Interviewer: The binder covers a mostly helical surface of phosphoribosyl-ATP pyrophosphatase from Corynebacterium aurimucosum, where glutamates and lysines lie beside a patch of tryptophan, isoleucine and tyrosine.

The target is: MEEYYFVKNFESLFEELSQKIAERPEGSGTVEAFDKGIHHLGKKIIEEAGEVWIAAEYQSDEELAEEMSQLLYWLQVMAHKRGLKLEDIYSYL

The starting minibinder, of 91 residues, is: SSAESARVLAELRRVVAEAMIRIREVDRERGGEDEEVEDVMVEVNLMMARGFWDSLAGVVEIGRILVPYVEDEELREKLERAIEVGERYAQ

Folding the sequences together gives this model.
Amino acid sequence: MEEYYFVKNFESLFEELSQKIAERPEGSGTVEAFDKGIHHLGKKIIEEAGEVWIAAEYQSDEELAEEMSQLLYWLQVMAHKRGLKLEDIYSYL
Amino acid sequence: SSAESARVLAELRRVVAEAMIRIREVDRERGGEDEEVEDVMVEVNLMMARGFWDSLAGVVEIGRILVPYVEDEELREKLERAIEVGERYAQ
Repeated sequence: MEEYYFVKNFESLFEELSQKIAERPEGSGTVEAFDKGIHHLGKKIIEEAGEVWIAAEYQSDEELAEEMSQLLYWLQVMAHKRGLKLEDIYSYL
Repeated sequence: SSAESARVLAELRRVVAEAMIRIREVDRERGGEDEEVEDVMVEVNLMMARGFWDSLAGVVEIGRILVPYVEDEELREKLERAIEVGERYAQ
């Protein structure tokens, strides 16, 4: 059973996105973004990275954390698009 | 003076950042799918990474690109005035 009784983290988000992409619930923004492809996902990553930069210089800790969470989200959608697993990414840490 | 130029640069950066934040907020409120807004923000982010954020002339160029995307008239006028000042100090 996929369960979210904890504060979401990088691993549980990855599982959630895997389920959405596989199950394709109606109206899912993740499925729409995944289907748009690598070019679109690349633009979202670059856009969100800029939001992190500006938030770090001019916004609150809470706003920065929100932007960083959005960047992590877009990185994970790209990972799923390319068939990467988390262990593939972790091996380079 | 170089001290005045540094202060003008800091102020211009603050106003341009305010514009970027507001443009993004408006797009998010509308669903975050405005392709033209997305494209301009990608362009600006790449310009910043290439050093346009580091000088008065560079930040002026970023500000000019953003002006048409600022829907709030008061903020757009504030941005235009900050750009004008930055232009004077950039020579």

How do they meet?

Designer: Through the binder's first two helices and the loop after them. Every structure and binding effect we discuss is computed, not measured. Each round makes one or two swaps in the best design so far, the reference.

Interviewer: If I21A is made, would you call the result a stronger or weaker binder?

Designer: Far weaker, by prediction. I21, on the first helix, rests against target I54 and Q59, and with alanine there is no reliable bound arrangement. The small methyl probably leaves a hollow in the interface.

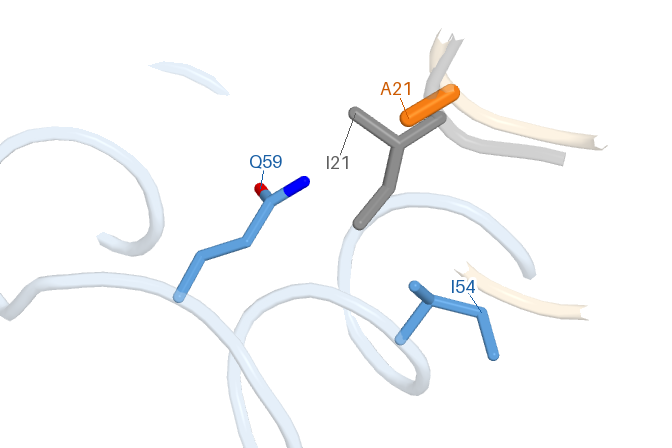
I21A beside target I54 and Q59, with the old side chain gray, the new one orange and target residues blue. Only one of the repeated predictions is pictured each time, with dashes for its possible hydrogen bonds; the description keeps to bonds found in a majority of the models.

Interviewer: Could A17L with W53L give the binder a tighter hold?

Designer: No, a much looser predicted hold. Binder A17 sits against target I54 and Y58, while the binder's loop residue W53 meets target W53 and I54 and hydrogen-bonds to E57. The variant cannot be placed with confidence, and either swap could be responsible.

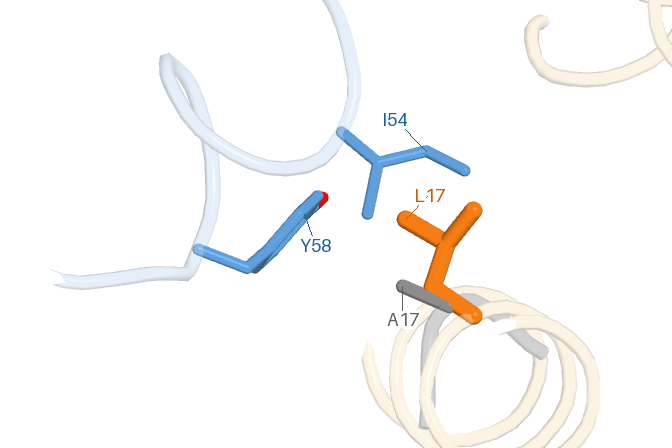
A17L with target I54 and Y58.

Interviewer: Is complex formation favoured or disfavoured by E38S?

Designer: Favoured, in the prediction. E38, on the second helix, holds a negative charge near target E47. Serine hydrogen-bonds to that glutamate instead, and binder V42 gains contact with it too. Trading repulsion for a hydrogen bond is the likely benefit. This becomes the reference.

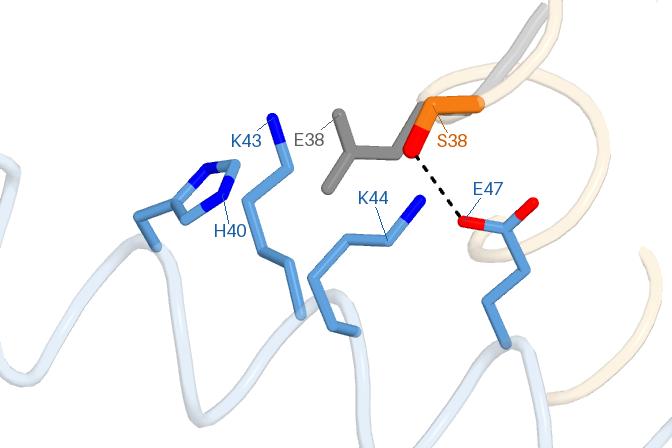
E38S with target H40, K43, K44 and E47.

Interviewer: Weaker or stronger: the binder with R14T and I21Y?

Designer: Much weaker, as modelled. Binder R14 lies against target Y58, and I21 against target I54 and Q59, but the variant finds no convincing fit. Threonine may be too short or tyrosine too bulky; this round cannot separate them.

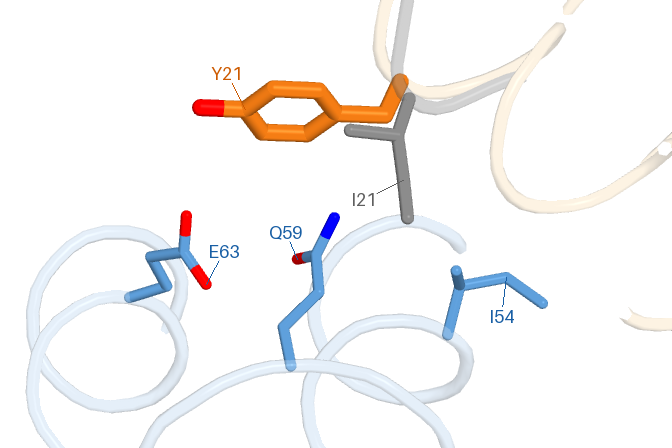
I21Y with target I54, Q59 and E63.

Interviewer: I need a binder at least as good as the reference. Does R13V clear that bar?

Designer: No, it is predicted to fall short. R13, on the first helix, only grazes target Y58. Valine makes fuller contact, and binder V42 also reaches target I46, so the contacts don't explain the loss.

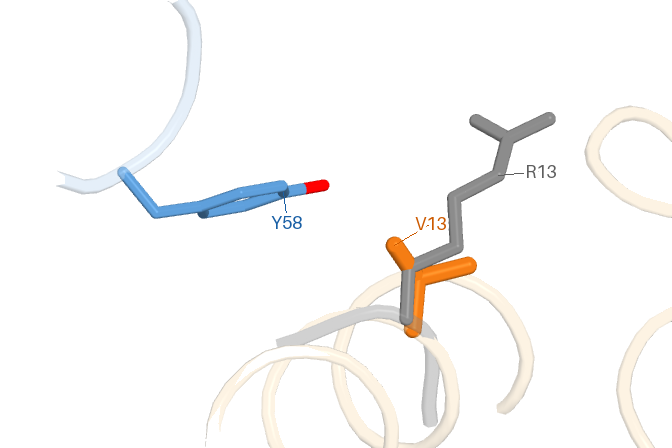
R13V with target Y58.

Interviewer: Would you call the binder stronger or weaker with I21R?

Designer: Far weaker, as computed. Arginine keeps isoleucine's contact with target Q59 but loses I54, although binder M48 now touches that residue. As with alanine, this suggests the site needs a medium-sized nonpolar side chain.

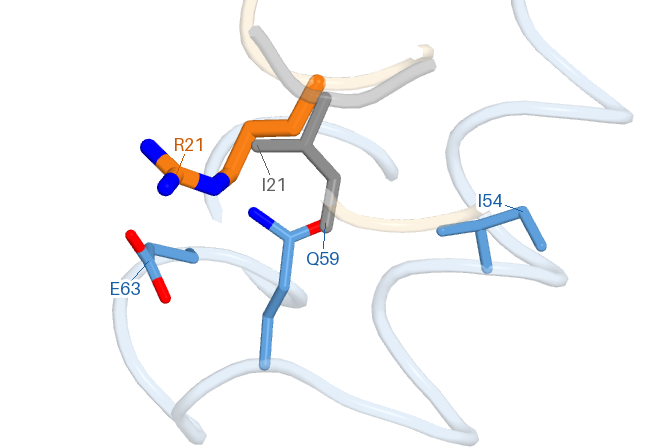
I21R with target I54, Q59 and E63.

Interviewer: Could E35D tighten the hold?

Designer: No, the predicted hold stays similar. E35, on the second helix, just brushes target K43, and the shorter aspartate has no lasting contact. There seems little to lose here, and the reference stays.

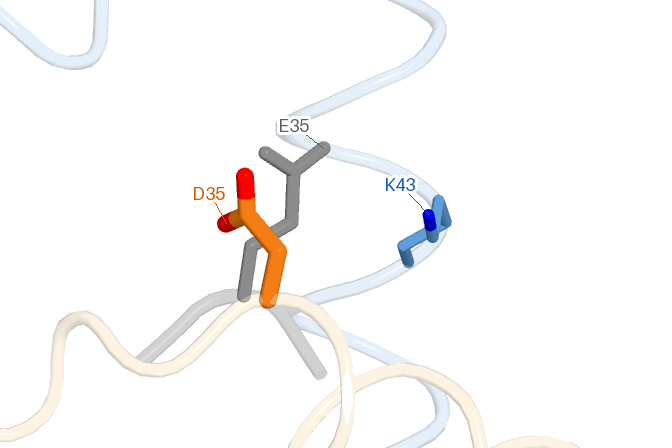
E35D with target K43.

Interviewer: Do V15T and N45Y together favour or disfavour the complex?

Designer: They are predicted to favour it. Binder position 15 has no steady target contact either way. On the second helix, N45 hydrogen-bonds to the backbone of target I46 and E47, whereas tyrosine lies across target E47, G50 and E51. Glycine has no side chain, which plausibly leaves room for a ring. Binder M48 also gains contact with target I54, and binder W53 a hydrogen bond to target E57. Both swaps enter the reference and share the credit.

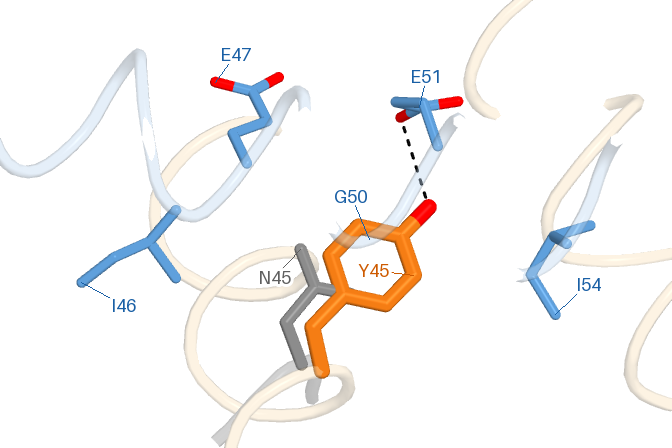
N45Y with target I46, E47, G50, E51 and I54.

Interviewer: Weaker or stronger: A17L on its own?

Designer: Much weaker, by prediction. In this reference, A17 on the first helix touches target Y58. Leucine adds target I54, but binder R14 loses Y58, and binder W53 shifts its hydrogen bond from target E57 to Y58. The extra bulk seems to disturb its neighbours.

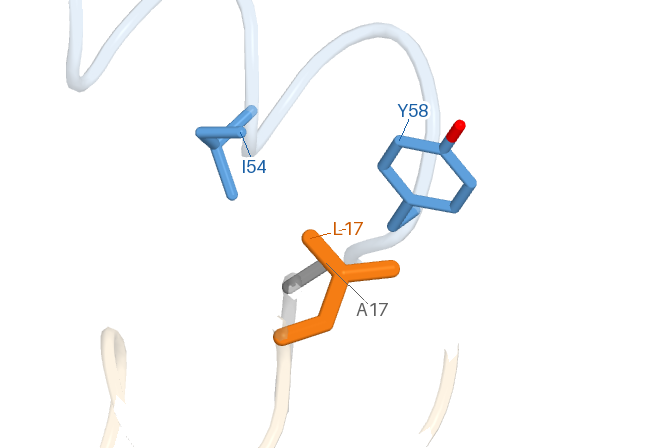
A17L with target I54 and Y58.

Interviewer: Does M20R at least match the reference?

Designer: No, its predicted binding falls far short. M20, on the first helix, covers target I54, while arginine forms a salt bridge with target E51 instead. An ion pair apparently cannot repay the lost nonpolar contact.

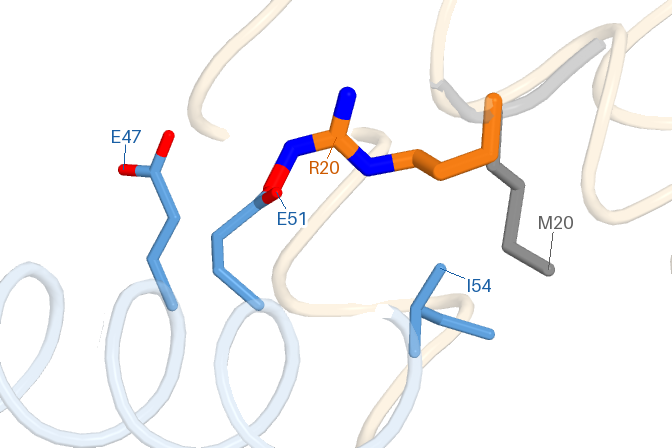
M20R with target E47, E51 and I54.

Interviewer: If A17W is made, is the result stronger or weaker?

Designer: Far weaker, as modelled. Tryptophan touches target Y58 as alanine does, but binder R14 loses that tyrosine and binder W53 loses its bond to target E57. Leucine causes the same losses, so space here looks tight.

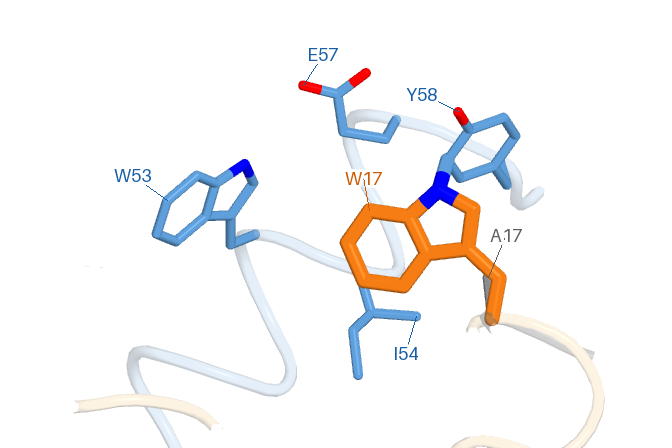
A17W with target W53, I54, E57 and Y58.

Interviewer: Could S1G with M48R give a tighter hold?

Designer: No, the computed hold is comparable. Binder position 1 makes no steady contact. At 48, on the second helix, arginine keeps target W53 but exchanges I54 for a salt bridge to E57. Binder E35 also pairs with target K36, while binder R14 loses target Y58 and binder W53 its bond to E57. Gains and losses may cancel, and neither swap is kept.

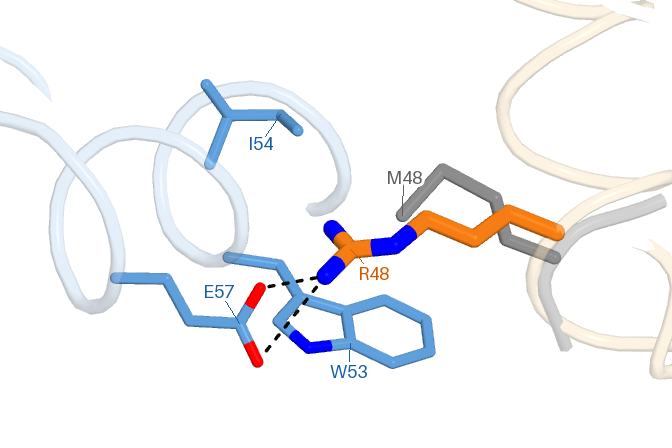
M48R with target W53, I54 and E57.

Interviewer: Is complex formation favoured or disfavoured by L56P?

Designer: Favoured, by prediction, and it joins the reference. Neither leucine nor proline at this third-helix position steadily touches the target, so contacts give no explanation. Proline restricts the backbone and might steady the nearby loop, but that is conjecture.

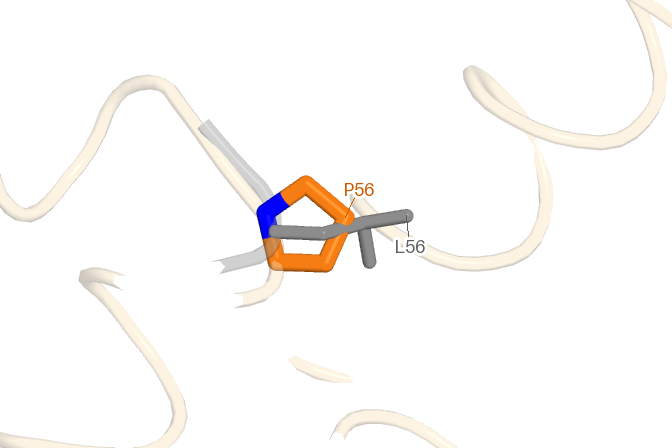
L56P, with no target residue close enough to be drawn.

Interviewer: Weaker or stronger: R13M with A49L?

Designer: Much weaker, in the prediction. Binder R13 skims target Y58, and A49, on the second helix, skims target W53. With both swapped, no dependable complex emerges. Leucine might crowd the interface, but the loss cannot be assigned to either swap.

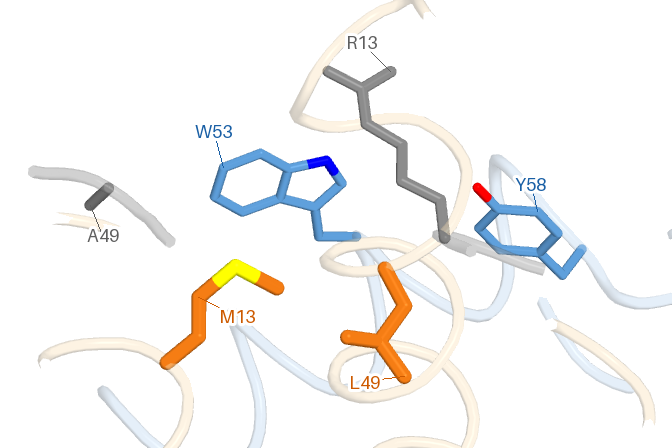
R13M and A49L laid onto the reference's pose, with target W53 and Y58.

Interviewer: Is the variant with S38Q and M48A at least as good as the reference?

Designer: No, it is expected to fall far short. Binder S38 hydrogen-bonds to target E47, and M48 covers target W53 and I54. The variant has no trustworthy placement. Glutamine may be too long for that bond, alanine too small for that patch, or both.

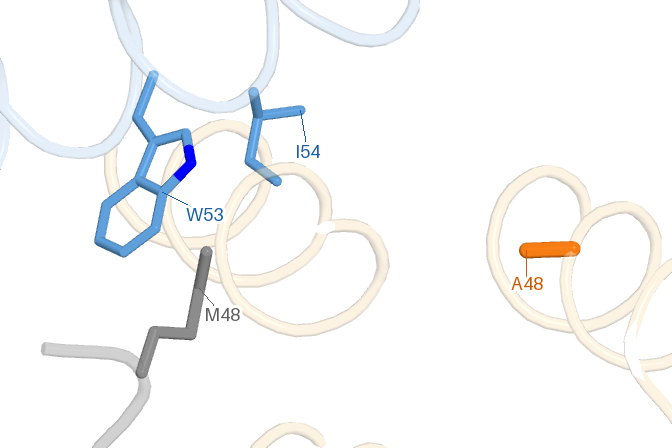
M48A laid onto the reference's pose, with target W53 and I54.

Interviewer: With D39Q and W53H, would you call the binder stronger or weaker?

Designer: Far weaker, as computed. D39, on the second helix, forms a salt bridge with target K43, and binder W53 now leans on target Y58. The swaps remove a charge and shrink a ring, and the binding arrangement becomes uncertain. Either change could matter.

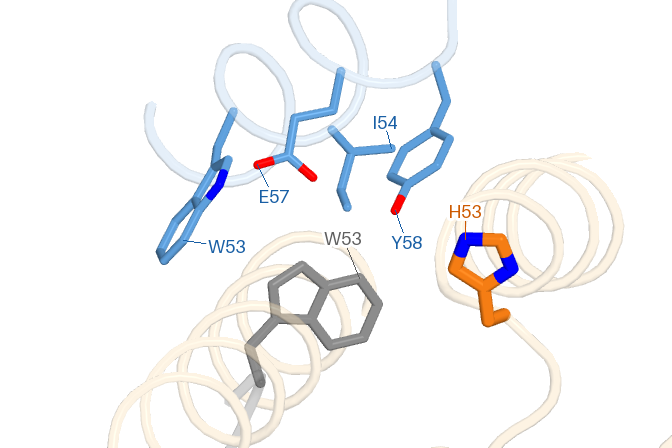
Binder W53H laid onto the reference's pose, with target W53, I54, E57 and Y58.

Interviewer: Could S38E tighten the hold?

Designer: No, the predicted hold is much looser. Serine's hydrogen bond to target E47 gives way to a variant with no clear docking position. Restored charge repulsion is the likely cause, though it doesn't explain why the starting design docks with this same glutamate.

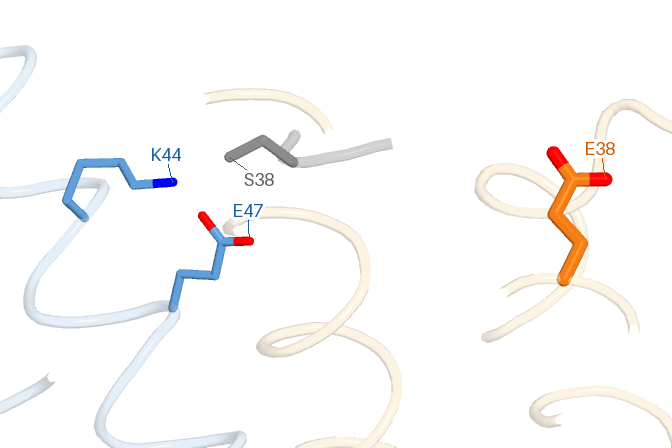
S38E laid onto the reference's pose, with target K44 and E47.

Interviewer: Does Y45R favour or disfavour the complex?

Designer: It strongly disfavours it, as modelled. The tyrosine covers target E47, G50 and E51 and here hydrogen-bonds to E51. Arginine touches G50, bonds to its backbone and forms a salt bridge with E51, but leaves E47, while binder R24 loses its hydrogen bond to target Q59. A broad ring seems to suit this surface better than an opposite charge.

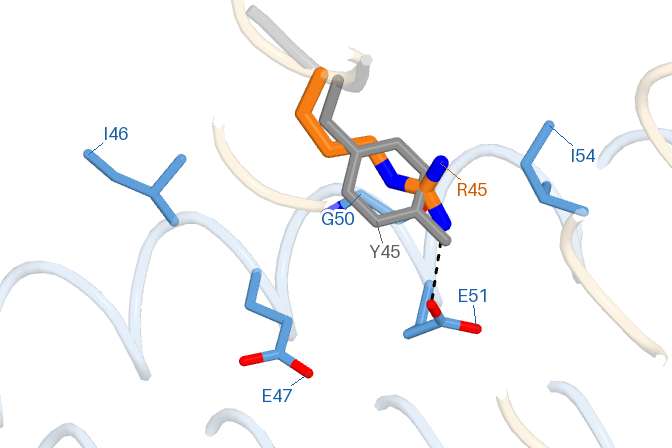
Y45R with target I46, E47, G50, E51 and I54.

Interviewer: Weaker or stronger: Y45N with P68E?

Designer: Weaker, by prediction. Asparagine gives up the ring's contacts and bonds again to the backbone of target I46 and E47. Binder A17, V42 and W53 gain contact with target I54, K43 and W53 respectively, while binder M48 loses I54. Position 68, on the third helix, has no steady target contact. The result fits a preference for tyrosine at 45, though P68E may contribute.

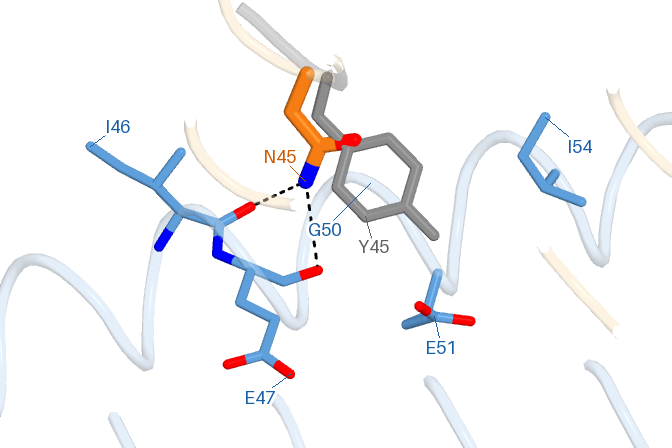
Y45N with target I46, E47, G50, E51 and I54.

Interviewer: Which design comes out best overall?

Designer: The one carrying V15T, E38S, N45Y and L56P. It is predicted to bind far better than the start, with a confidently modelled interface.

Its sequence is: SSAESARVLAELRRTVAEAMIRIREVDRERGGEDEEVSDVMVEVYLMMARGFWDSPAGVVEIGRILVPYVEDEELREKLERAIEVGERYAQ

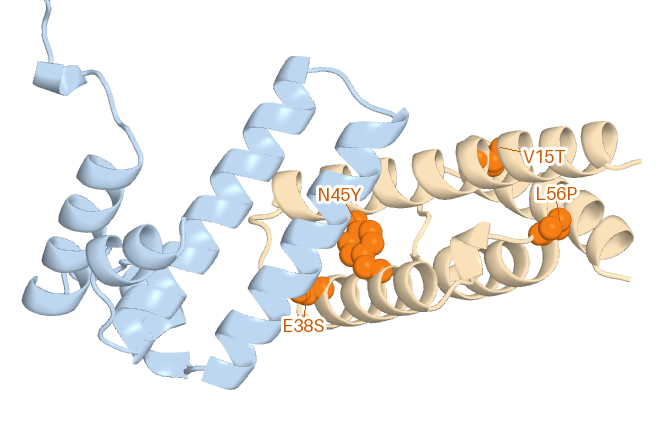
The whole final complex, with the target pale blue, the binder pale orange and side chains that differ from the start as orange spheres.

Interviewer: What does this target want from a binder?

Designer: The predictions favour nonpolar cover for target I54, supplied by binder M20, I21 and M48, with a small A17 beside target Y58, which binder R14 and W53 also touch. They favour a small, neutral hydrogen-bond donor at binder 38 facing target E47, and an aromatic ring at binder 45 over target G50. Around these, binder R24 pairs with target E51 and E67, R28 with target E48 and E67, and D39 with target K43, though no round isolates those salt bridges.

The predictions argue against bulk at binder 17, alanine at 21 and glutamate at 38. Although the target surface is acidic, they also argue against trading packing for positive charge: arginine roughly breaks even at 48, alongside S1G, and costs heavily at 20, 21 and 45.